# A nanobody against a Cohnella YugN family protein, mutation by mutation

The starting design was a 118-residue nanobody (VHH) sitting against an acidic helix and a neighbouring loop of a YugN family protein from Cohnella.

Target sequence: MLLENTGLVGVRSDLGHLDDSCDKLGFVRWQWEYRRATYDLKLHDRPSGNDYFLRMATRAIEGKLENPDAVLEIESVYIGRATFPHGMEYESKIPDAVMGIANQRMQELKKLLS

Starting nanobody: QVQLVESGGGLVQPGGSLRLSCVASGFTISRSVINWFRQAPGKEREFVAGVSSSRDYLYYADSVKGRFTVSRDDAKNTVYLQMNSLKPEDTGVYYCKRSKGPRLPPLWGQGTQVTVSS

In silico complex, binder last:
């Protein structure tokens, strides 16, 4: 599920500052190339037993992701249900409790990045 | 006065080791990303290594991975660069830098010379 009105899309930050800010909020960075990474927050829903990921897709607009002075831009924010072993699916409705936590974490992140 | 001061440079033979120190004064490094850069004569300053404030992230240029180790000691307000298996290509002036933050300008040290020569 793409999240369109988060206030995070288009936000730019140095990699080092984004790493520190996201780490404080429980996000983990995944990187598979020099210029793209995702920041993933795992959210567990106790009633269903399902796991959800709040994911921010980012791109380096200056430098490379080996350099903390690289400038990253958040391109998209989305949330989905974790599928074993490595996937996400976007068809399931997101539980209200999970969405509430996700919204709180995104608001906290916007504050750290501003 | 806010400053970074590098030390530990010198002349060393290829294959040798050096340990650089970057001491901060006028601020505490506990909330800062501290990076190492280097500049060879006639070349642009290039990133070498860095460490996040949480230590959860270490950053290395490809040219130094496996040979250099960055670390920090927040109690001593110091960042270190352990340089092993040094090559002539590692010759240059080494600078430490406090990365820019939302309300902090970047801060550079004055540099320490490293020369790798037989």
């Amino acid at each position: 599920m793409l999240l369109e009105n988060t206030g995070l899309v288009g936000v730019r930050s140095d990699l080092g500052h984004l790493d520190d800010s996201c780490d404080k909020l429980g996000f983990v960075r995944w990187q598979w190339e020099y210029r793209r990474a995702t920041y993933d927050l795992k959210l567990h829903d106790r009633p269903s037993g399902n796991d959800y990921f709040l994911r921010m897709a980012t791109r380096a607009i200056e430098g490379k992701l080996e350099n903390p002075d690289a400038v990253l831009e958040i391109e998209s924010v989305y949330i989905g249900r974790a599928t074993f072993p490595h996937g996400m699916e976007y068809e399931s409705k997101i539980p209200d409790a999970v969405m509430g936590i996700a919204n709180q974490r995104m608001q906290e992140l916007k504050k750290l990045l501003s | 006065q806010v400053q970074l001061v590098e030390s530990g440079g010198g002349l060393v033979q290829p294959g040798g080791s050096l340990r650089l120190s970057c001491v901060a004064s006028g601020f505490t490094i506990s909330r800062s990303v501290i990076n190492w850069f280097r500049q060879a004569p006639g070349k642009e300053r290039e990133f070498v290594a860095g460490v996040s404030s949480s230590r959860d992230y270490l950053y290395y240029a490809d040219s130094v991975k496996g040979r250099f180790t960055v670390s920090r000691d927040d109690a001593k307000n110091t960042v270190y660069l352990q340089m092993n298996s040094l090559k002539p290509e590692d010759t240059g002036v080494y600078y430490c830098k406090r990365s820019k933050g939302p309300r902090l300008p970047p801060l550079w040290g004055q540099g320490t010379q490293v020369t790798v020569s037989s």

All structures and effects on binding came from a prediction model's assessment of the interface, not from measurement. Numbering runs sequentially along each chain, without an antibody scheme.

The nanobody's CDR2 loop faced D19, D20 and D23 on the target helix. Binder V33, F47 and Y59 gathered around P68 in the target loop, while binder N35, K97 and S99 made polar contacts with target D69. In CDR3, P102 rested against target H17.

## 1. S53P

Predicted affinity fell with S53P in CDR2. The serine had hydrogen-bonded to target D20, and the mutant could not be placed reliably. Proline has neither a hydroxyl nor a backbone NH, so it probably had little to offer that carboxylate.

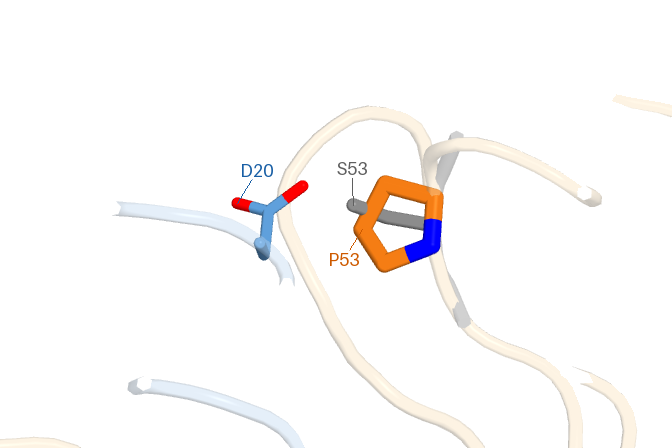
S53P beside target D20, with the old side chain in gray, the new one in orange and the target in blue. Each close-up shows one of several predicted models, with close polar atoms joined by dashes; the text counts only contacts that most of the models share.

## 2. S54G

S54G, also in CDR2, reduced predicted binding. The serine had only grazed target D20 and D23, yet the mutant's position became uncertain. Such light contacts explain little, although glycine may have loosened the loop.

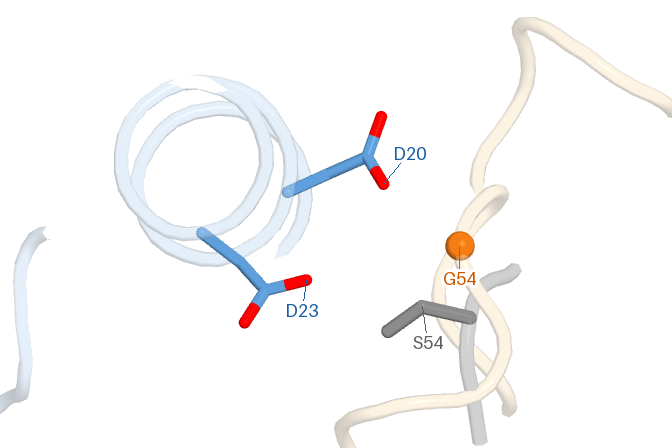
S54G with target D20 and D23.

## 3. S54P/S99K

The pair S54P/S99K was inferior by the score. It removed the CDR3 hydroxyl that bonded to target D69 and constrained the CDR2 backbone, and no dependable binding mode emerged. Either mutation could have been responsible.

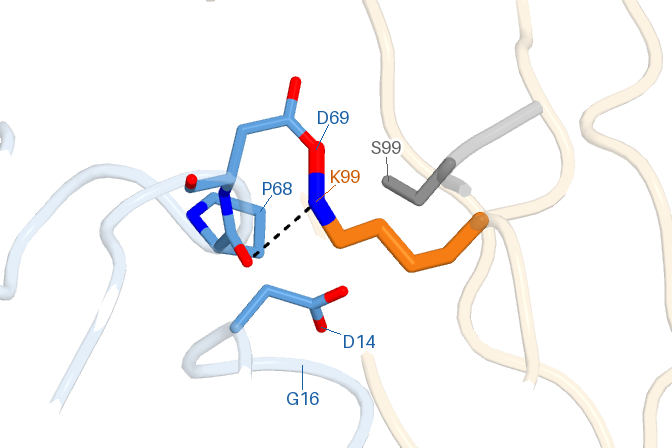
S99K with target D14, G16, P68 and D69.

## 4. V33F/Y59L

With V33F/Y59L, the modelled interface deteriorated. V33 in CDR1 had nestled against target G16 and P68, while Y59 in CDR2 had touched target L15 and P68 and hydrogen-bonded to D19. The mutant's placement was unclear; crowding by phenylalanine and loss of the tyrosine's contacts were both plausible causes.

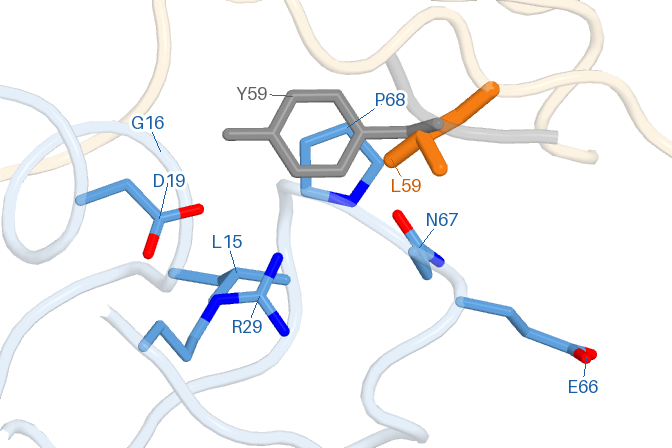
Y59L among target residues including L15, D19 and P68.

## 5. S52T/Y59H

Predicted binding was reduced by S52T/Y59H, both in CDR2. Binder S52 had merely brushed target D20. Histidine, shorter than tyrosine, might not have spanned target P68 and D19, but the complex was uncertain and this step did not separate the mutations.

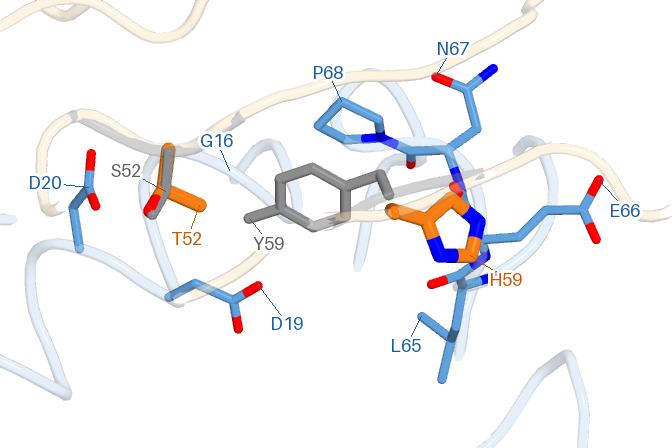
Y59H and S52T, laid onto the earlier design's pose, near target D19, D20 and P68.

## 6. K100R

Predicted affinity rose with K100R in CDR3, and this design became the incumbent. Lysine had scarcely reached D14 on a target strand, whereas arginine lay against it and formed a salt bridge. Its longer reach and broad guanidinium group probably suited that carboxylate.

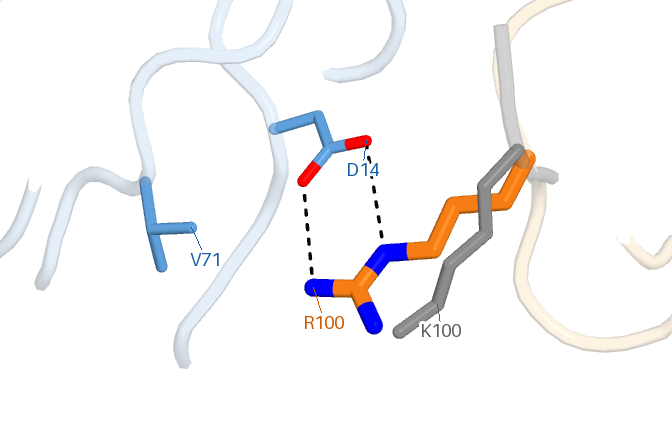
K100R with target D14 and V71.

## 7. V33I

V33I proved inferior to the incumbent by the score. One extra methylene facing target G16 and P68 left the nanobody without a trustworthy placement. This suggested a snug space that valine already filled, consistent with the phenylalanine variant in step 4.

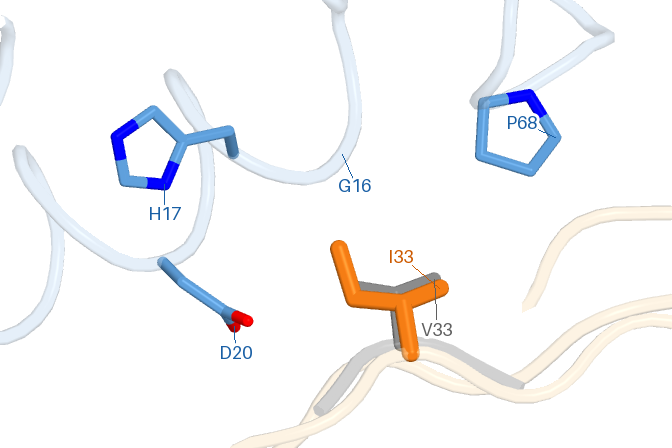
V33I with target G16, H17, D20 and P68.

## 8. S52T

On its own, S52T lowered predicted affinity. The serine's marginal contact with target D20 did not explain this, and the mutant yielded no reliable geometry. Threonine's added methyl may have fitted poorly within CDR2.

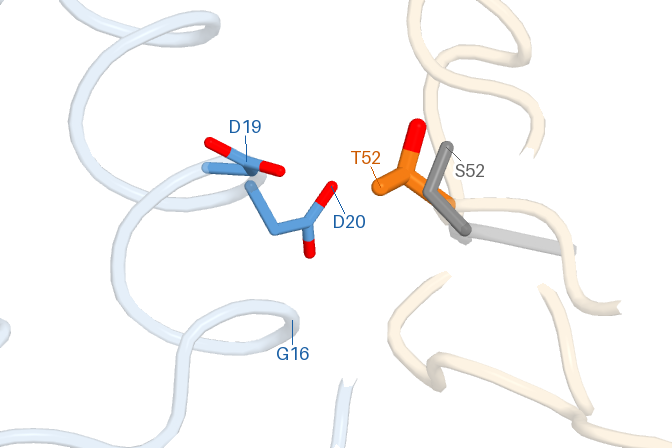
S52T with target G16, D19 and D20.

## 9. Y59V

The modelled interface deteriorated sharply with Y59V. No convincing complex remained. Valine presumably could replace neither the ring's packing against target L15 and P68 nor the hydroxyl's bond to D19.

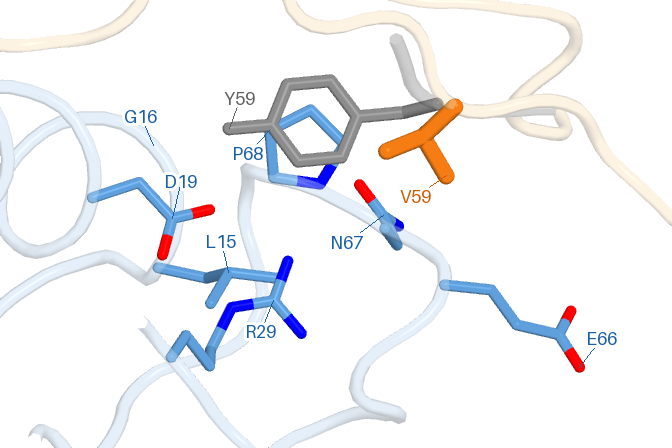
Y59V, laid onto the earlier design's pose, near target L15, D19 and P68.

## 10. S53K/D56E

Together, S53K/D56E in CDR2 reduced predicted binding. The incumbent's S53 had held target D20 through both backbone and side chain; lysine kept only the backbone bond. Binder E56, like the aspartate before it, sat near the similarly charged target D23.

Binder S52 and S54 gained hydrogen bonds to target D20, but S54 lost its bond to target D23, and binder Y57 and P102 lost their packing against target R29 and H17, respectively. The new bonds apparently did not compensate.

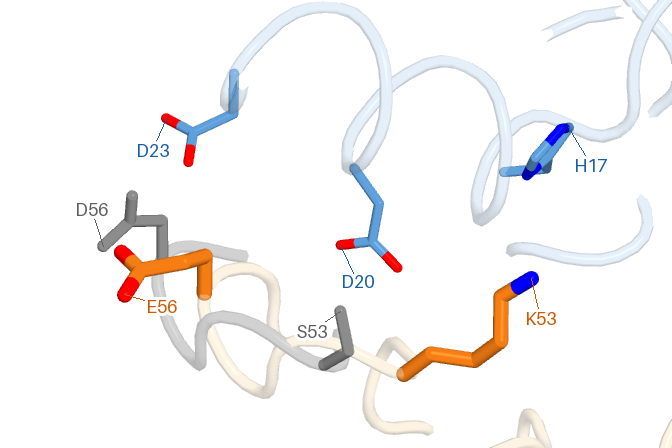
S53K and D56E with target H17, D20 and D23.

## 11. S54N

Predicted affinity fell steeply with S54N. In the incumbent, this serine donated a hydrogen bond to target D23; with asparagine, the docking became uncertain. Since both a smaller and a larger residue had fared worse, serine's compact hydroxyl seemed well matched here.

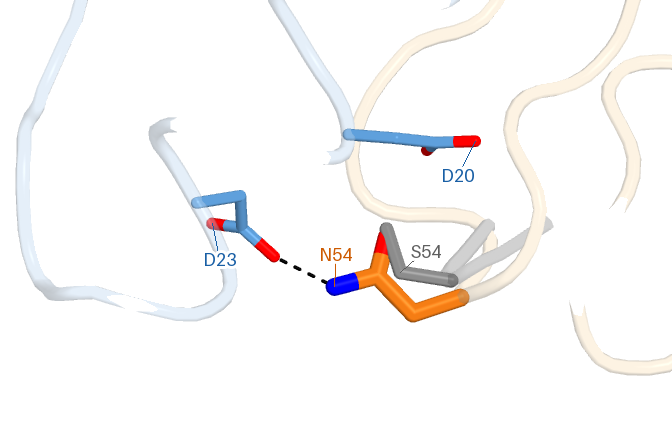
S54N with target D20 and D23.

## 12. S53F/K97R

S53F/K97R was far inferior by the score. It replaced the serine bonded to target D20 and the CDR3 lysine paired with target D69, leaving no credible arrangement. A bulky hydrophobe beside aspartate was a plausible liability, but arginine's share of the loss remained unknown.

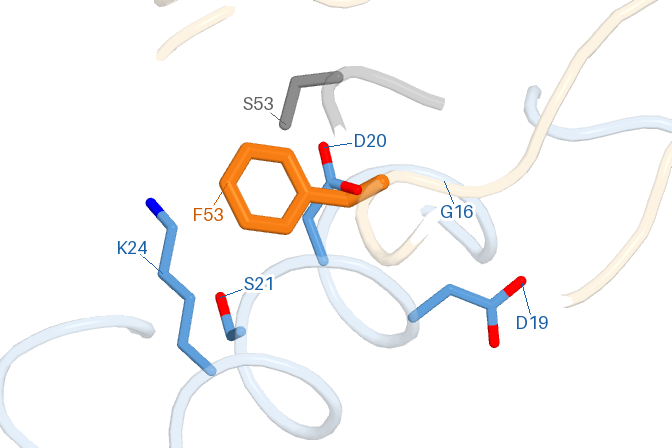
S53F, laid onto the earlier design's pose, near target D19, D20 and K24.

## 13. P102T

P102T in CDR3 reduced predicted binding. Proline had leaned on target H17 and S114. Threonine hydrogen-bonded to target H17 and the backbone of L113 and S114, and packed against L113, but binder R100 lost its salt bridge to target D14. Proline's rigidity may have positioned the loop for that bridge, outweighing the local gains.

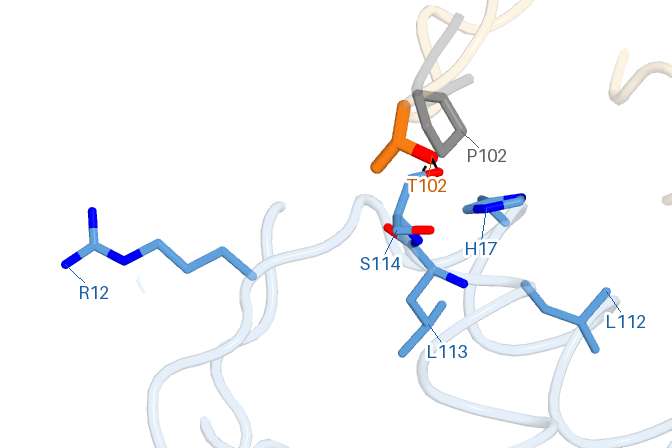
P102T among target residues including H17, L113 and S114.

## 14. Y57R

The modelled interface improved with Y57R in CDR2, which joined K100R in the incumbent. Tyrosine had rested against target D19 and R29. Arginine kept the D19 packing and added salt bridges to target D19 and D23, while approaching the positive R29.

Binder S54 lost its bond to target D23, and the like-charge contact between binder D56 and that aspartate also disappeared. On balance, a positive charge here appeared to suit the acidic helix.

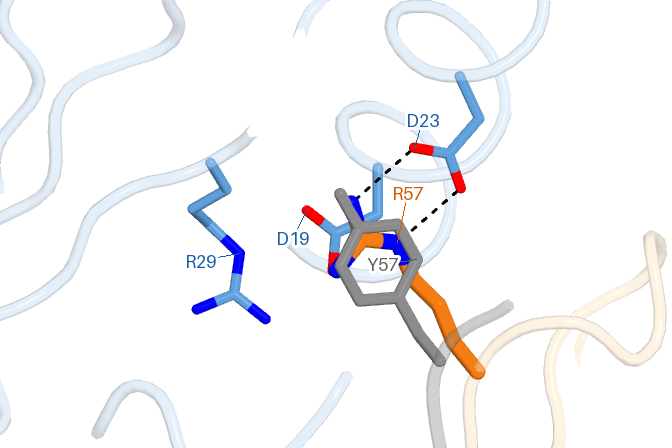
Y57R with target D19, D23 and R29.

## 15. I34M/G101T

With I34M/G101T, predicted affinity rose greatly, and both mutations were carried forward. In CDR3, T101 packed against target H17, where glycine had made no lasting contact. Binder position 34, in CDR1, had no stable target contact before or after.

Binder Y59 gained packing against target E66, while binder N35 and S99 lost their hydrogen bonds to target D69. Threonine offered the more visible explanation, but methionine could have acted indirectly, and neither was tested alone.

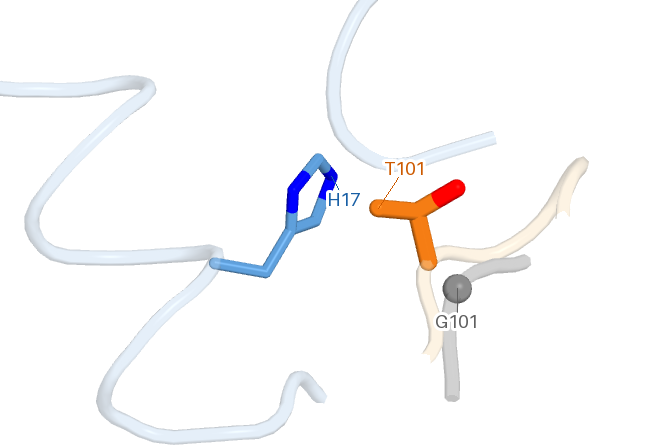
G101T with target H17.

## 16. Y59R

Predicted binding was greatly reduced by Y59R. Arginine formed a salt bridge with target D19, but came near the positive R29 and gave up the ring's packing against L15, E66 and P68. Binder V33 shifted from target G16 and P68 to D20, and binder F47 lost target N67. As with valine, losing the tyrosine's packing seemed costly, even with a new charge pair.

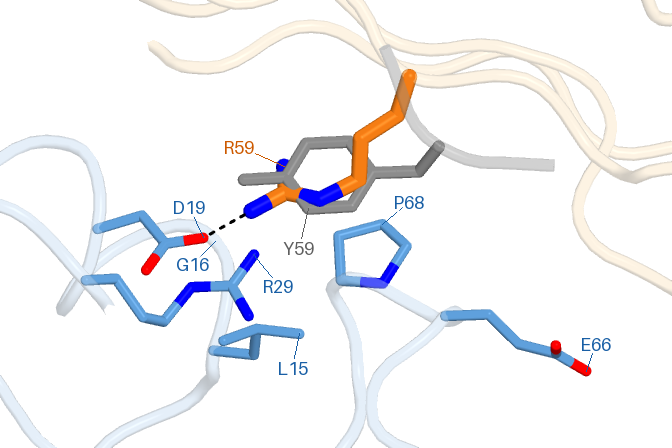
Y59R among target residues including L15, D19, R29 and P68.

## The best design and what the target wants

The best design came from step 15. It carried I34M/Y57R/K100R/G101T and was far superior to the start by the score, with a confidently modelled interface.

Final nanobody: QVQLVESGGGLVQPGGSLRLSCVASGFTISRSVMNWFRQAPGKEREFVAGVSSSRDRLYYADSVKGRFTVSRDDAKNTVYLQMNSLKPEDTGVYYCKRSRTPRLPPLWGQGTQVTVSS

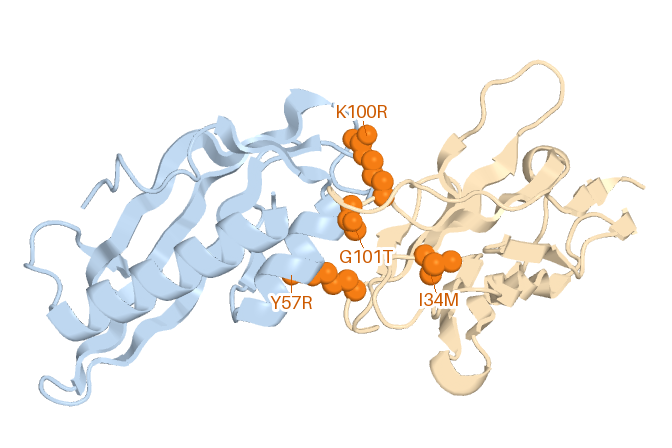
The final complex, with the target in pale blue, the binder in pale orange and side chains that differ from the start as orange spheres.

The predictions favored positive side chains at particular binder positions: R57 facing target D19 and D23, and R100 facing target D14, alongside the retained K97 at target D69. Around target P68, they favored a compact V33 and the ring and hydroxyl of Y59, with the untested F47 adding packing. Binder T101, introduced together with M34, joined P102 against target H17.

They also favored small serines at binder positions 52 to 54, beside the acidic helix. The changes to avoid were replacing those serines, enlarging V33, and trading away Y59 or P102, even for new polar contacts.